# Reading a Nanobody Interface, One Mutation at a Time

Target, a BrnT family toxin from Bacteria: MLIERLIWDTWNRDHIAQHDVTPEEVEQVISNEYVFFPSYKGRVVVIGLTDTGRALHITLATHGVETYYVVTARVADRKERAYYQKYKDEQQEVSV

Starting design, a nanobody (VHH) numbered sequentially along the chain shown: QVQLVESGGGLVQAGDSLTLSCAASGRTDNILDLGWFRQHPGKEREFVASINVIIDDTYYADSVKGRFTISRDDVKNMVYLQMNSLKPEDTAVYYCAARLFSPYLTEFDDFDYWGQGTQVTVSS

A model of the two together, with the target as the first chain:
């Protein structure tokens, strides 16, 4: 999976701020090593770490070629962190 | 290799409730999603409901929202579909399905393993 660009607007910036997450933290996660799986209605879940090691759950919606709208982002729970640790080295479509 | 076995299908009247069960066995440690699809006569299989075992989110087709509930028992490797307020249009073969971890992004409804199906018939 390649993520070239994230789409931000006032709504999604304000929405993730309710979870104490910044757009900068979301951008860090997609710039680092992350795991992903598909979700309903063309969405994708991403789990990964910020530069400070904070684990996030990010839900993306497809918005074009390699372009995604940030639907929500929050701190990952224990099961999500365990999933990240189990599979972070096995995702093959993540480019550096 | 994952094996899926459905049970609980049958003939009921409109307005009745029915619970479908699915037992998963084999290499179940990589299961990411468990779900239910159905196939009406002469049509392609369609999505009904699913649950992601990592985030515990549930998803429903619009036609069954509010009437059907998916749940799972992680210890027993079981997934259930509670079907309430059944209608004649719910008549179909119901399939249990599993999606495993993939190193690549796949389509949401691209499931890897399927049960043999169980018939549900709702008479008016």
């Amino acid at each position: 999976m390649l993520i070239e660009r994230l789409i931000w607007d006032t709504w999604n910036r304000d929405h993730i701020a309710q979870h104490d997450v910044t757009p900068e933290e979301v951008e860090q996660v997609i710039s680092n090593e992350y795991v992903f799986f598909p979700s309903y209605k063309g969405r994708v879940v991403v789990i990964g770490l910020t530069d400070t090691g904070r684990a996030l759950h990010i839900t993306l919606a497809t918005h074009g070629v390699e372009t995604y709208y940030v639907v929500t982002a929050r701190v990952a729970d224990r099961k999500e962190r365990a999933y990240y640790q189990k599979y972070k080295d096995e995702q093959q479509e993540v480019s550096v | 290799q994952v094996q899926l076995v459905e049970s609980g299908g049958g003939l009921v009247q409109a307005g009745d409730s029915l619970t479908l069960s699915c037992a998963a066995s084999g290499r179940t440690d990589n299961i990411l999603d468990l779900g239910w699809f159905r196939q009406h006569p002469g049509k392609e299989r369609e999505f009904v409901a699913s649950i992601n075992v990592i985030i515990d989110d549930t998803y429903y087709a619009d036609s069954v929202k509010g009437r059907f509930t998916i749940s799972r028992d992680d210890v027993k490797n079981m997934v259930y579909l509670q079907m309430n307020s059944l209608k004649p249009e719910d008549t179909a073969v119901y399939y249990c399905a599993a999606r495993l971890f993939s190193p690549y992004l796949t389509e949401f409804d691209d499931f890897d393993y399927w049960g043999q199906g169980t018939q549900v018939t709702v008479s008016s």

Nothing here was measured: the structures are computed, and each verdict on binding is a computational call that rests on how a structure prediction model judged the interface.

## Phe101Tyr

Problem: Before I put Phe101Tyr, in CDR3 of the starting design, on the order sheet, tell me: does it hurt binding to the target?

Solution: Yes, binding is predicted to suffer, by a plain margin, so the starting design remains the best design so far. Phe101 packs against the target's Tyr87, Glu90 and Gln91. Tyr101 keeps all three and also reaches the target's Tyr83. The contacts therefore don't explain the loss. A longer contact list is no guarantee of a better prediction.

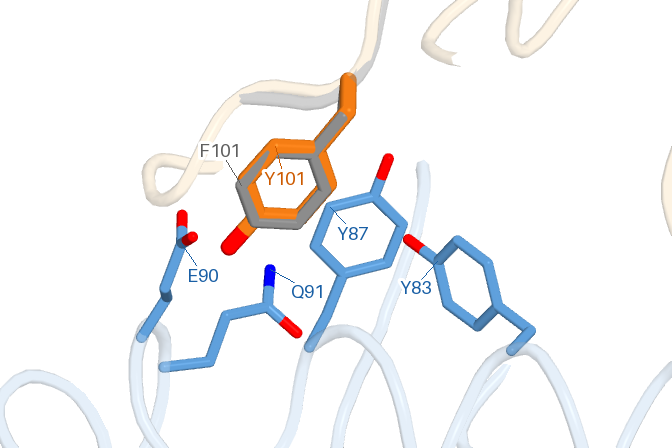
Close-up of Phe101Tyr near the target's Tyr83, Tyr87, Glu90 and Gln91, with the old side chain in gray, the new one in orange and the target's residues in blue. These views use one predicted model apiece and draw its polar contacts as dashes; only those that persist from model to model count as bonds in the text.

## Asn52Gly

Problem: Explain what Asn52Gly, in CDR2, does to the binding of the binder.

Solution: It is predicted to impair binding severely, and the mutation is dropped. In the best design so far, Asn52 lies against the target's Phe37. With glycine there, the model no longer settles on a reliable pose, so no new contacts can be read. A likely reason is size: glycine has no side chain to cover that phenylalanine.

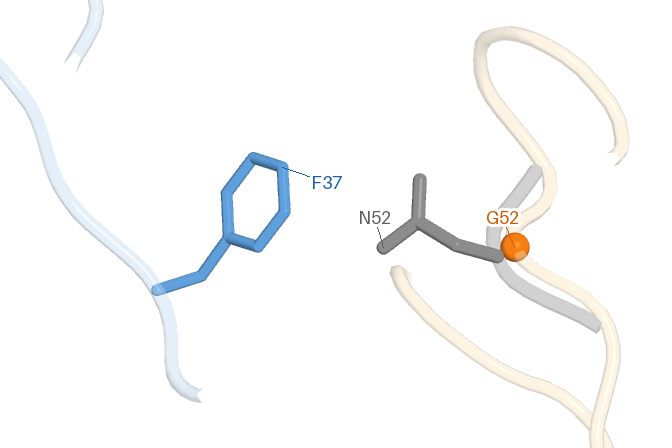
Close-up of Asn52Gly by the target's Phe37, with the variant laid onto the earlier design's pose.

## Ser102Tyr

Problem: Thinking about Ser102Tyr, in CDR3, for the binder. Worth it?

Solution: Probably not; binding is predicted to fall a long way, and serine stays. The backbone of residue 102 bonds to the target's Gln91 both before and after, so the damage shows up elsewhere. Val53 loses its backbone hydrogen bond to the target's Lys79, Tyr60 loses its own to the target's Tyr40, and Leu105 leaves the target's Met1. Phe101 gains the target's Tyr83, which evidently doesn't compensate. Perhaps the much bulkier side chain disturbs how the binder sits.

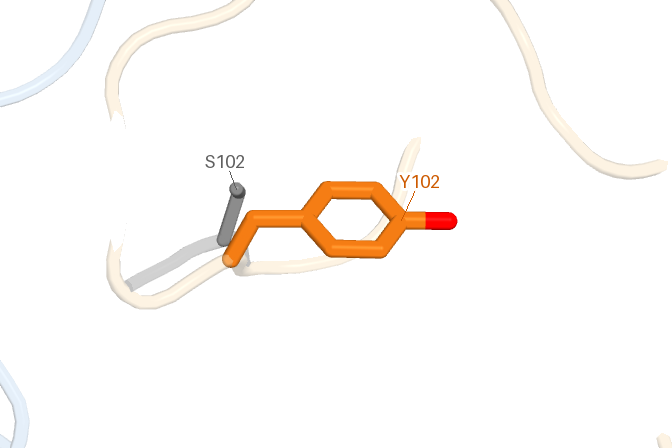
Close-up of Ser102Tyr, where no target residue is close enough to be drawn.

## Asn52Tyr/Ile55Lys/Pro103Gln/Phe108Ile

Problem: Here are two mutations in CDR2 and two in CDR3: Asn52Tyr/Ile55Lys/Pro103Gln/Phe108Ile. Good idea or bad idea for binding?

Solution: Bad idea; predicted binding drops sharply, and none of the four is kept. Before the change, Asn52 touches the target's Phe37, Ile55 covers the target's Phe37, His57 and Glu80, Pro103 pairs backbone to backbone with the target's Gln92, and Phe108 rests on the target's Ser39 and Tyr40. Afterwards the pose is too uncertain to read. Putting lysine's charge where a greasy isoleucine sat may contribute, but four changes at once leave the blame unassigned.

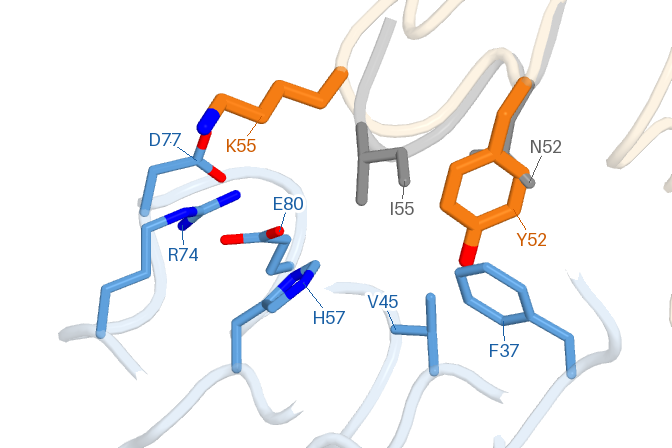
Close-up of Asn52Tyr and Ile55Lys near the target's Phe37, Val45, His57, Arg74, Asp77 and Glu80, with the variant laid onto the earlier design's pose.

## Ile54Tyr/Ile55Lys/Leu105Phe/Phe108Gln

Problem: Before I put Ile54Tyr/Ile55Lys/Leu105Phe/Phe108Gln, spread over CDR2 and CDR3, on the order sheet, tell me: does it hurt binding to the target?

Solution: Yes, and badly, according to the prediction; the best design so far is still the starting one. All four original residues are hydrophobic and in contact. Ile54 meets the target's Glu80 and Tyr83, Ile55 its Phe37, His57 and Glu80, Leu105 its Met1, Phe36, Pro38 and Val44, and Phe108 its Ser39 and Tyr40. The variant yields no dependable placement. Two of the replacements are polar or charged, which may weaken a greasy contact surface, though no single mutation can be singled out.

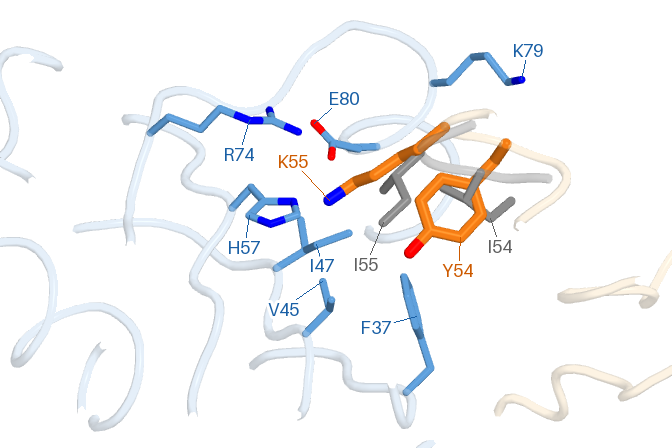
Close-up of Ile54Tyr and Ile55Lys near the target's Phe37, Val45, Ile47, His57, Arg74, Lys79 and Glu80, with the variant laid onto the earlier design's pose.

## Ile55Ser

Problem: Explain what Ile55Ser, a single mutation in CDR2, does to the binding of the binder.

Solution: It is expected to impair binding heavily, so isoleucine stays. Ile55 packs on the target's Phe37, His57 and Glu80, and once serine replaces it the model cannot place the interface with confidence. This time the change stands alone, so the loss belongs to position 55. Serine is smaller and polar, and probably cannot replace the hydrophobic cover that isoleucine gives.

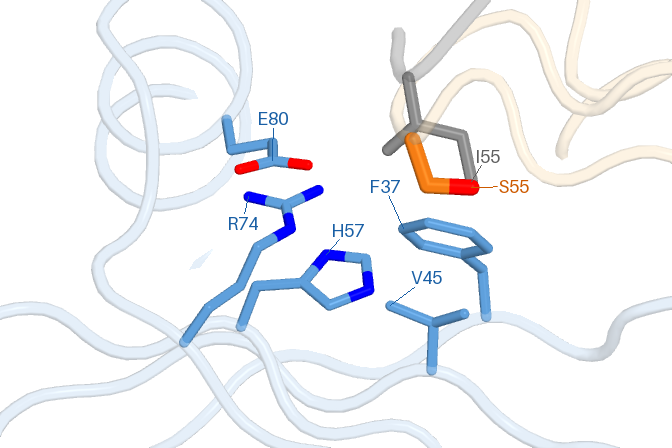
Close-up of Ile55Ser near the target's Phe37, Val45, His57, Arg74 and Glu80.

## Phe108Asp

Problem: Thinking about Phe108Asp, in CDR3, for the binder. Worth it?

Solution: Probably not; a large fall in binding is predicted, and phenylalanine is retained. Phe108 lies on the target's Ser39 and Tyr40. With aspartate the modelled pose becomes unreliable. A small, negatively charged side chain offers none of the aromatic surface that phenylalanine holds against the tyrosine, which is a plausible reason for the collapse.

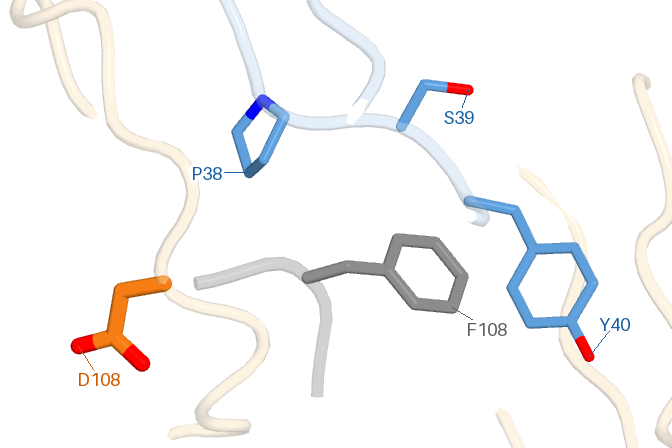
Close-up of Phe108Asp near the target's Pro38, Ser39 and Tyr40, with the variant laid onto the earlier design's pose.

## Asn30Tyr/Tyr59Phe/Tyr104Phe/Glu107Trp

Problem: One mutation in CDR1, one in CDR2 and two in CDR3: Asn30Tyr/Tyr59Phe/Tyr104Phe/Glu107Trp. Good idea or bad idea for binding?

Solution: Bad idea; binding is predicted to drop, plainly though not drastically, and the set is discarded. Asn30 trades a hydrogen bond with the target's Tyr87 for packing on it. Tyr59 loses its hydrogen bond to the target's Ser39 but still packs on the target's Tyr40. Residue 104 stays against the target's Gln92, and residue 107 only grazes the target's Pro38 either way. Two lost polar contacts may explain the decline, but the mutations weren't separated.

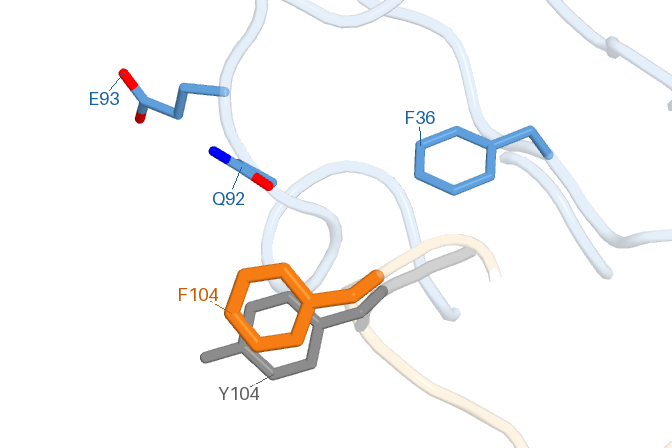
Close-up of Tyr104Phe near the target's Phe36, Gln92 and Glu93.

## Leu105Tyr

Problem: Before I put Leu105Tyr, in CDR3, on the order sheet, tell me: does it hurt binding to the target?

Solution: Yes, binding is predicted to suffer by a plain margin, and leucine stays. Leu105 nestles among the target's Met1, Phe36, Pro38 and Val44; Tyr105 keeps only Phe36. Two contacts appear elsewhere: the side chain of Arg99 bonds to the backbone of the target's Pro38, and Phe101 reaches the target's Tyr83. They don't appear to make up the difference. Tyrosine is larger and more polar than leucine, so it may fit this hydrophobic cluster less well.

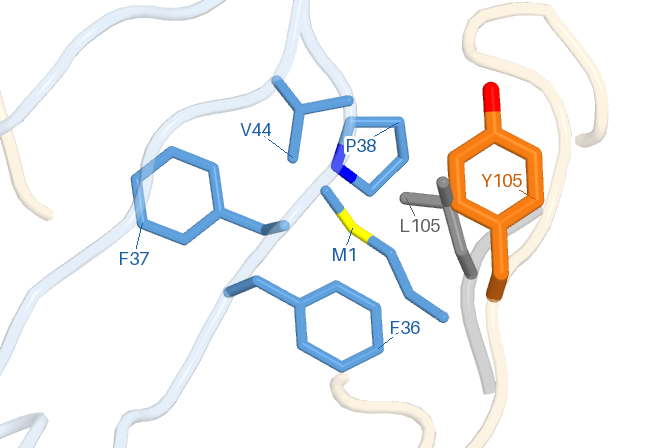
Close-up of Leu105Tyr near the target's Met1, Phe36, Phe37, Pro38 and Val44.

## Phe108Ser

Problem: Explain what Phe108Ser, again at the CDR3 position facing the target's Tyr40, does to the binding of the binder.

Solution: It is predicted to impair binding severely, and the best design so far keeps Phe108. The packing on the target's Ser39 and Tyr40 can no longer be traced, because the model loses its grip on the pose. Serine carries no charge, so the earlier aspartate result need not be about charge alone. The shared feature is the loss of a large aromatic side chain.

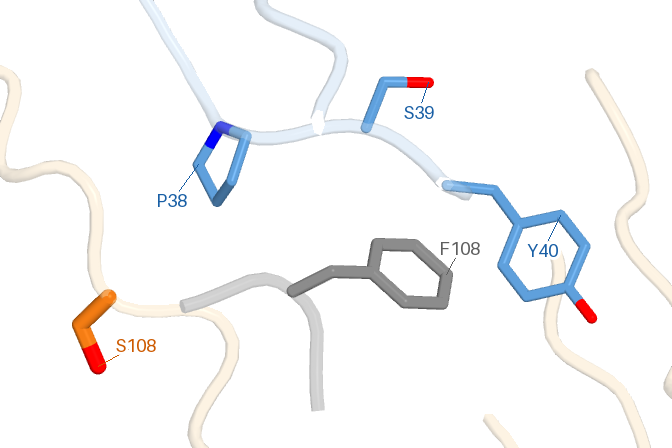
Close-up of Phe108Ser near the target's Pro38, Ser39 and Tyr40, with the variant laid onto the earlier design's pose.

## Ile55Met

Problem: Thinking about Ile55Met, a hydrophobic swap in CDR2, for the binder. Worth it?

Solution: Probably not; binding is predicted to fall, though less steeply than with serine here. Isoleucine remains. Met55 still packs on the target's Phe37 and Glu80 but gives up His57, and Val53 next door loses its backbone hydrogen bond to the target's Lys79. Staying hydrophobic seems to preserve part of the contact, while the different shape of methionine may cost the rest.

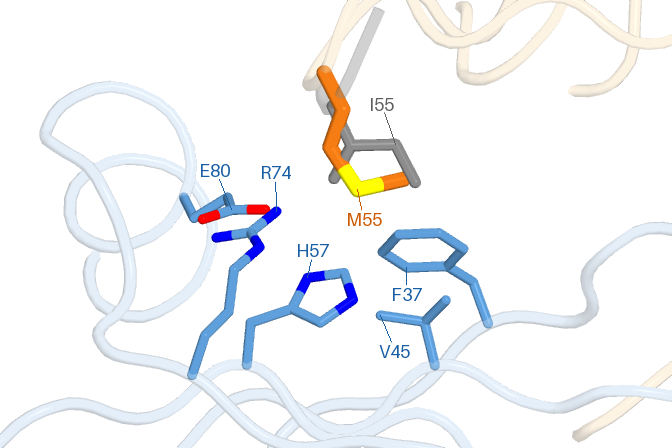
Close-up of Ile55Met near the target's Phe37, Val45, His57, Arg74 and Glu80.

## Val53Thr/Ile54Val/Phe101Pro/Tyr104Arg

Problem: Two mutations in CDR2 and two in CDR3: Val53Thr/Ile54Val/Phe101Pro/Tyr104Arg. Good idea or bad idea for binding?

Solution: Good idea; affinity is predicted to rise by a plain margin. All four mutations are carried forward in a new best design so far. Thr53 keeps the backbone hydrogen bond to the target's Lys79, and Val54 still packs on the target's Glu80 and Tyr83. Pro101 holds the target's Tyr87 and gains Tyr83, but leaves Glu90 and Gln91. Arg104 gives up the target's Gln92 and merely brushes Phe36, while Asp29 loses its backbone bond to the target's Lys86. The contacts don't explain the gain, and it can't be credited to any one mutation.

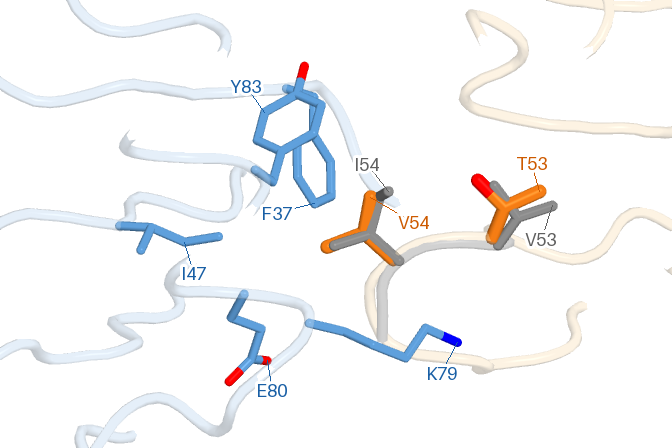
Close-up of Val53Thr and Ile54Val near the target's Phe37, Ile47, Lys79, Glu80 and Tyr83.

## Asn30Arg

Problem: Before I put Asn30Arg, in CDR1 of the new best design, on the order sheet, tell me: does it hurt binding to the target?

Solution: No, it is actually predicted to help, by a plain margin, and Arg30 joins the best design so far. In that design Asn30 makes only marginal contact with the target's Lys86 and Tyr87. Arg30 forms a salt bridge with the target's Glu90. Opposite charges meeting is the likely reason, and because this mutation came alone, the gain is its own.

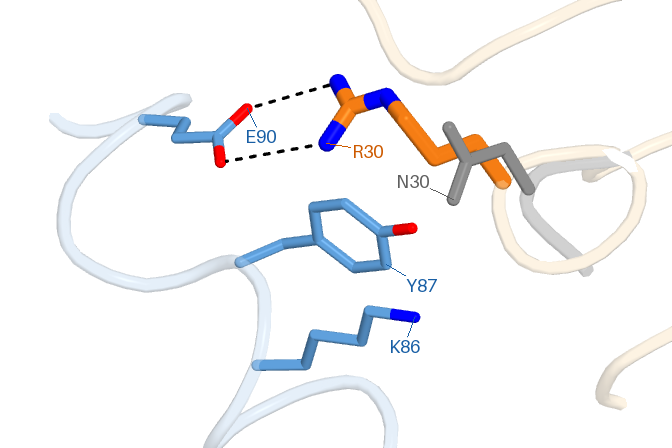
Close-up of Asn30Arg near the target's Lys86, Tyr87 and Glu90.

## Leu32Met/Arg99Asn/Arg104Lys/Glu107Gly

Problem: Explain what Leu32Met/Arg99Asn/Arg104Lys/Glu107Gly, one mutation in CDR1 and three in CDR3, does to the binding of the binder.

Solution: It is predicted to impair binding badly, and all four are rejected. Leu32 packs on the target's Phe37 and Tyr83. The other three have only light contact: Arg99 and Glu107 with the target's Pro38, Arg104 with its Phe36. The variant gives no trustworthy pose, so the contacts can't show which change matters most.

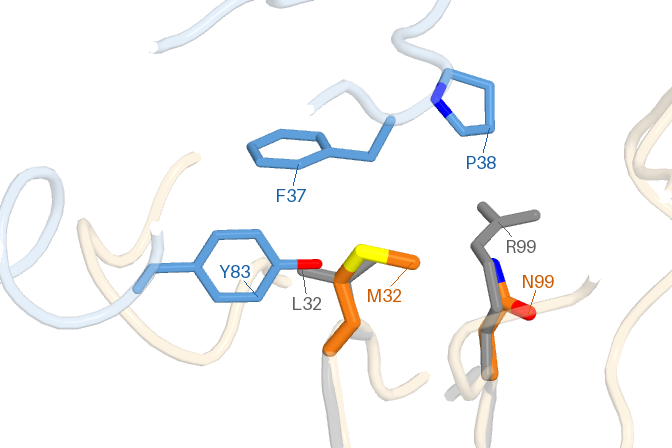
Close-up of Leu32Met and Arg99Asn near the target's Phe37, Pro38 and Tyr83, with the variant laid onto the earlier design's pose.

## Arg99Lys

Problem: Thinking about Arg99Lys, which keeps the positive charge in CDR3, for the binder. Worth it?

Solution: Probably not; a large drop in binding is predicted, and arginine stays. Arg99 merely skims the target's Pro38, and Lys99 has no lasting contact with the target. Other contacts go too: Tyr60's backbone bond to the target's Tyr40, Pro101's packing on Tyr83 and Phe108's on Ser39. Since the charge is unchanged, charge alone evidently isn't what position 99 supplies.

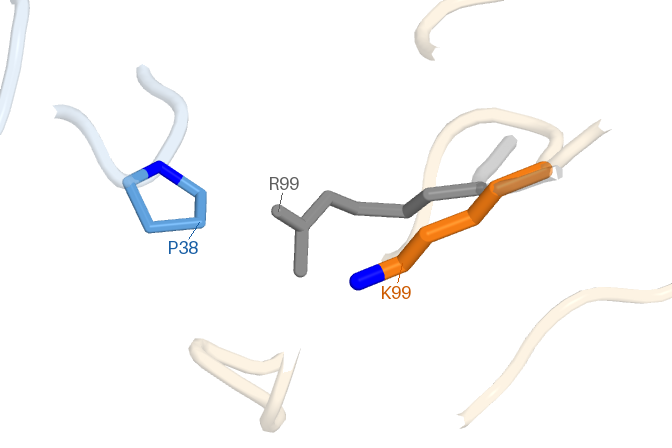
Close-up of Arg99Lys near the target's Pro38.

## Asn52Phe/Val54Trp/Tyr59Val/Pro103Asn

Problem: Three mutations in CDR2 and one in CDR3: Asn52Phe/Val54Trp/Tyr59Val/Pro103Asn. Good idea or bad idea for binding?

Solution: Bad idea; binding is predicted to drop steeply, and the best design so far is unchanged. Asn52 packs on the target's Phe37, Val54 on its Glu80 and Tyr83, and Tyr59 both bonds to its Ser39 and packs on its Tyr40. Pro103 has only glancing contacts. None of this survives in a readable pose. Two much larger side chains in CDR2 may crowd the interface, but the mutations aren't isolated.

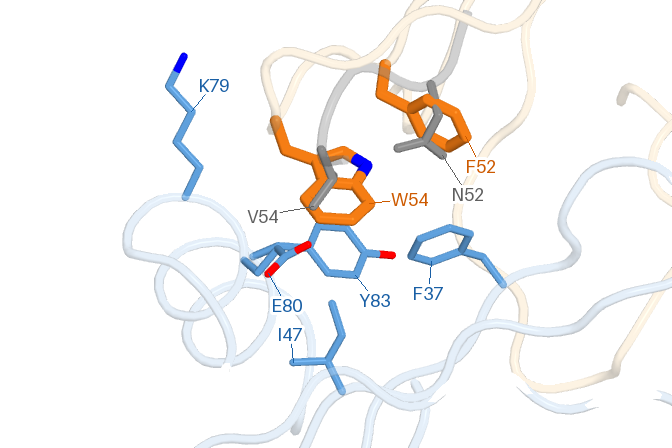
Close-up of Asn52Phe and Val54Trp near the target's Phe37, Ile47, Lys79, Glu80 and Tyr83.

## Asp56Ser/Tyr59Pro/Leu105Tyr/Phe108Trp

Problem: Before I put Asp56Ser/Tyr59Pro/Leu105Tyr/Phe108Trp, two mutations each in CDR2 and CDR3, on the order sheet, tell me: does it hurt binding to the target?

Solution: Yes, a great deal, by prediction, and none is adopted. Ser56 loses the salt bridge to the target's Lys79, and Tyr105 keeps only Met1 of Leu105's four partners. Pro59 still packs on the target's Tyr40, and Trp108 even adds Pro38. Ile55 and Asp57 also pick up contacts, but Tyr60 and Ser102 lose their backbone bonds to the target's Tyr40 and Gln91, and Pro101 leaves Tyr87. The lost charge pair is one plausible cause among several.

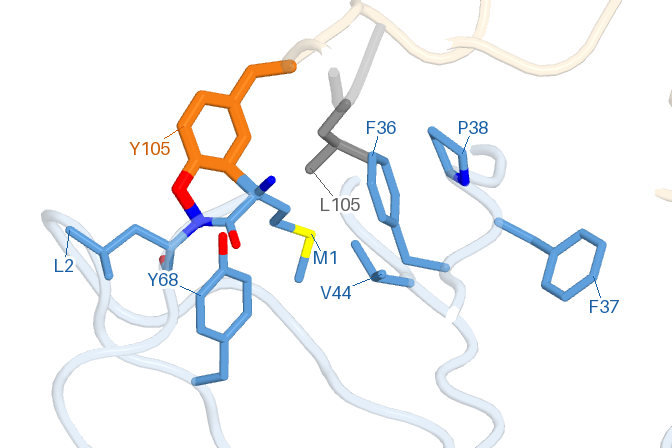
Close-up of Leu105Tyr near the target's Met1, Leu2, Phe36, Phe37, Pro38, Val44 and Tyr68.

## The overall best design

The best design overall is the start plus Asn30Arg/Val53Thr/Ile54Val/Phe101Pro/Tyr104Arg, and it is predicted to bind better than the start: QVQLVESGGGLVQAGDSLTLSCAASGRTDRILDLGWFRQHPGKEREFVASINTVIDDTYYADSVKGRFTISRDDVKNMVYLQMNSLKPEDTAVYYCAARLPSPRLTEFDDFDYWGQGTQVTVSS

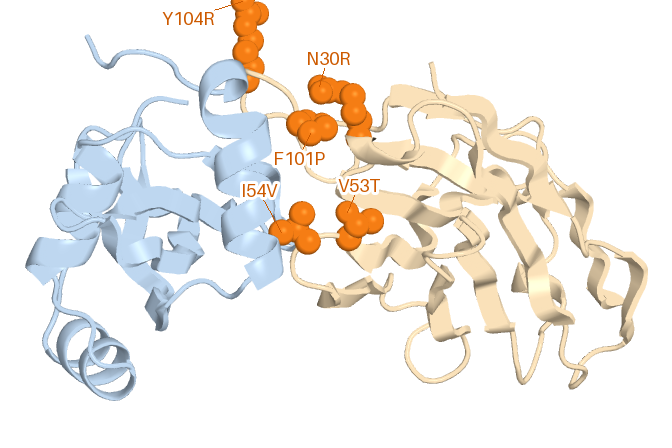
The whole final complex, with the target in pale blue, the binder in pale orange and the side chains that differ from the start as orange spheres.

## What this target wants from a binder

The predictions favor hydrophobic side chains against the target's Phe36, Phe37, Pro38, Tyr40 and Val44. Position 55 wants isoleucine: serine and methionine each lose alone. Position 105 favors leucine over tyrosine. Position 108 needs a large aromatic, since aspartate and serine both fail alone; tryptophan was tried only in a losing group, so it remains open. Keep Asn52 rather than glycine; larger aromatics there lost too, but only in company.

Around the target's charged helix, match charges. Arg30 facing Glu90 is the clearest gain, and Asp56 facing Lys79 is worth keeping, though its loss was never tested alone. Thr53, Val54, Pro101 and Arg104 are favored as a set, with no known division of credit. Tyr59 seems worth keeping for its contacts with Ser39 and Tyr40, again without an isolated test.

Finally, avoid a bulky tyrosine at position 102, and leave Arg99 alone even though it hardly touches the target: lysine there is predicted to be very costly.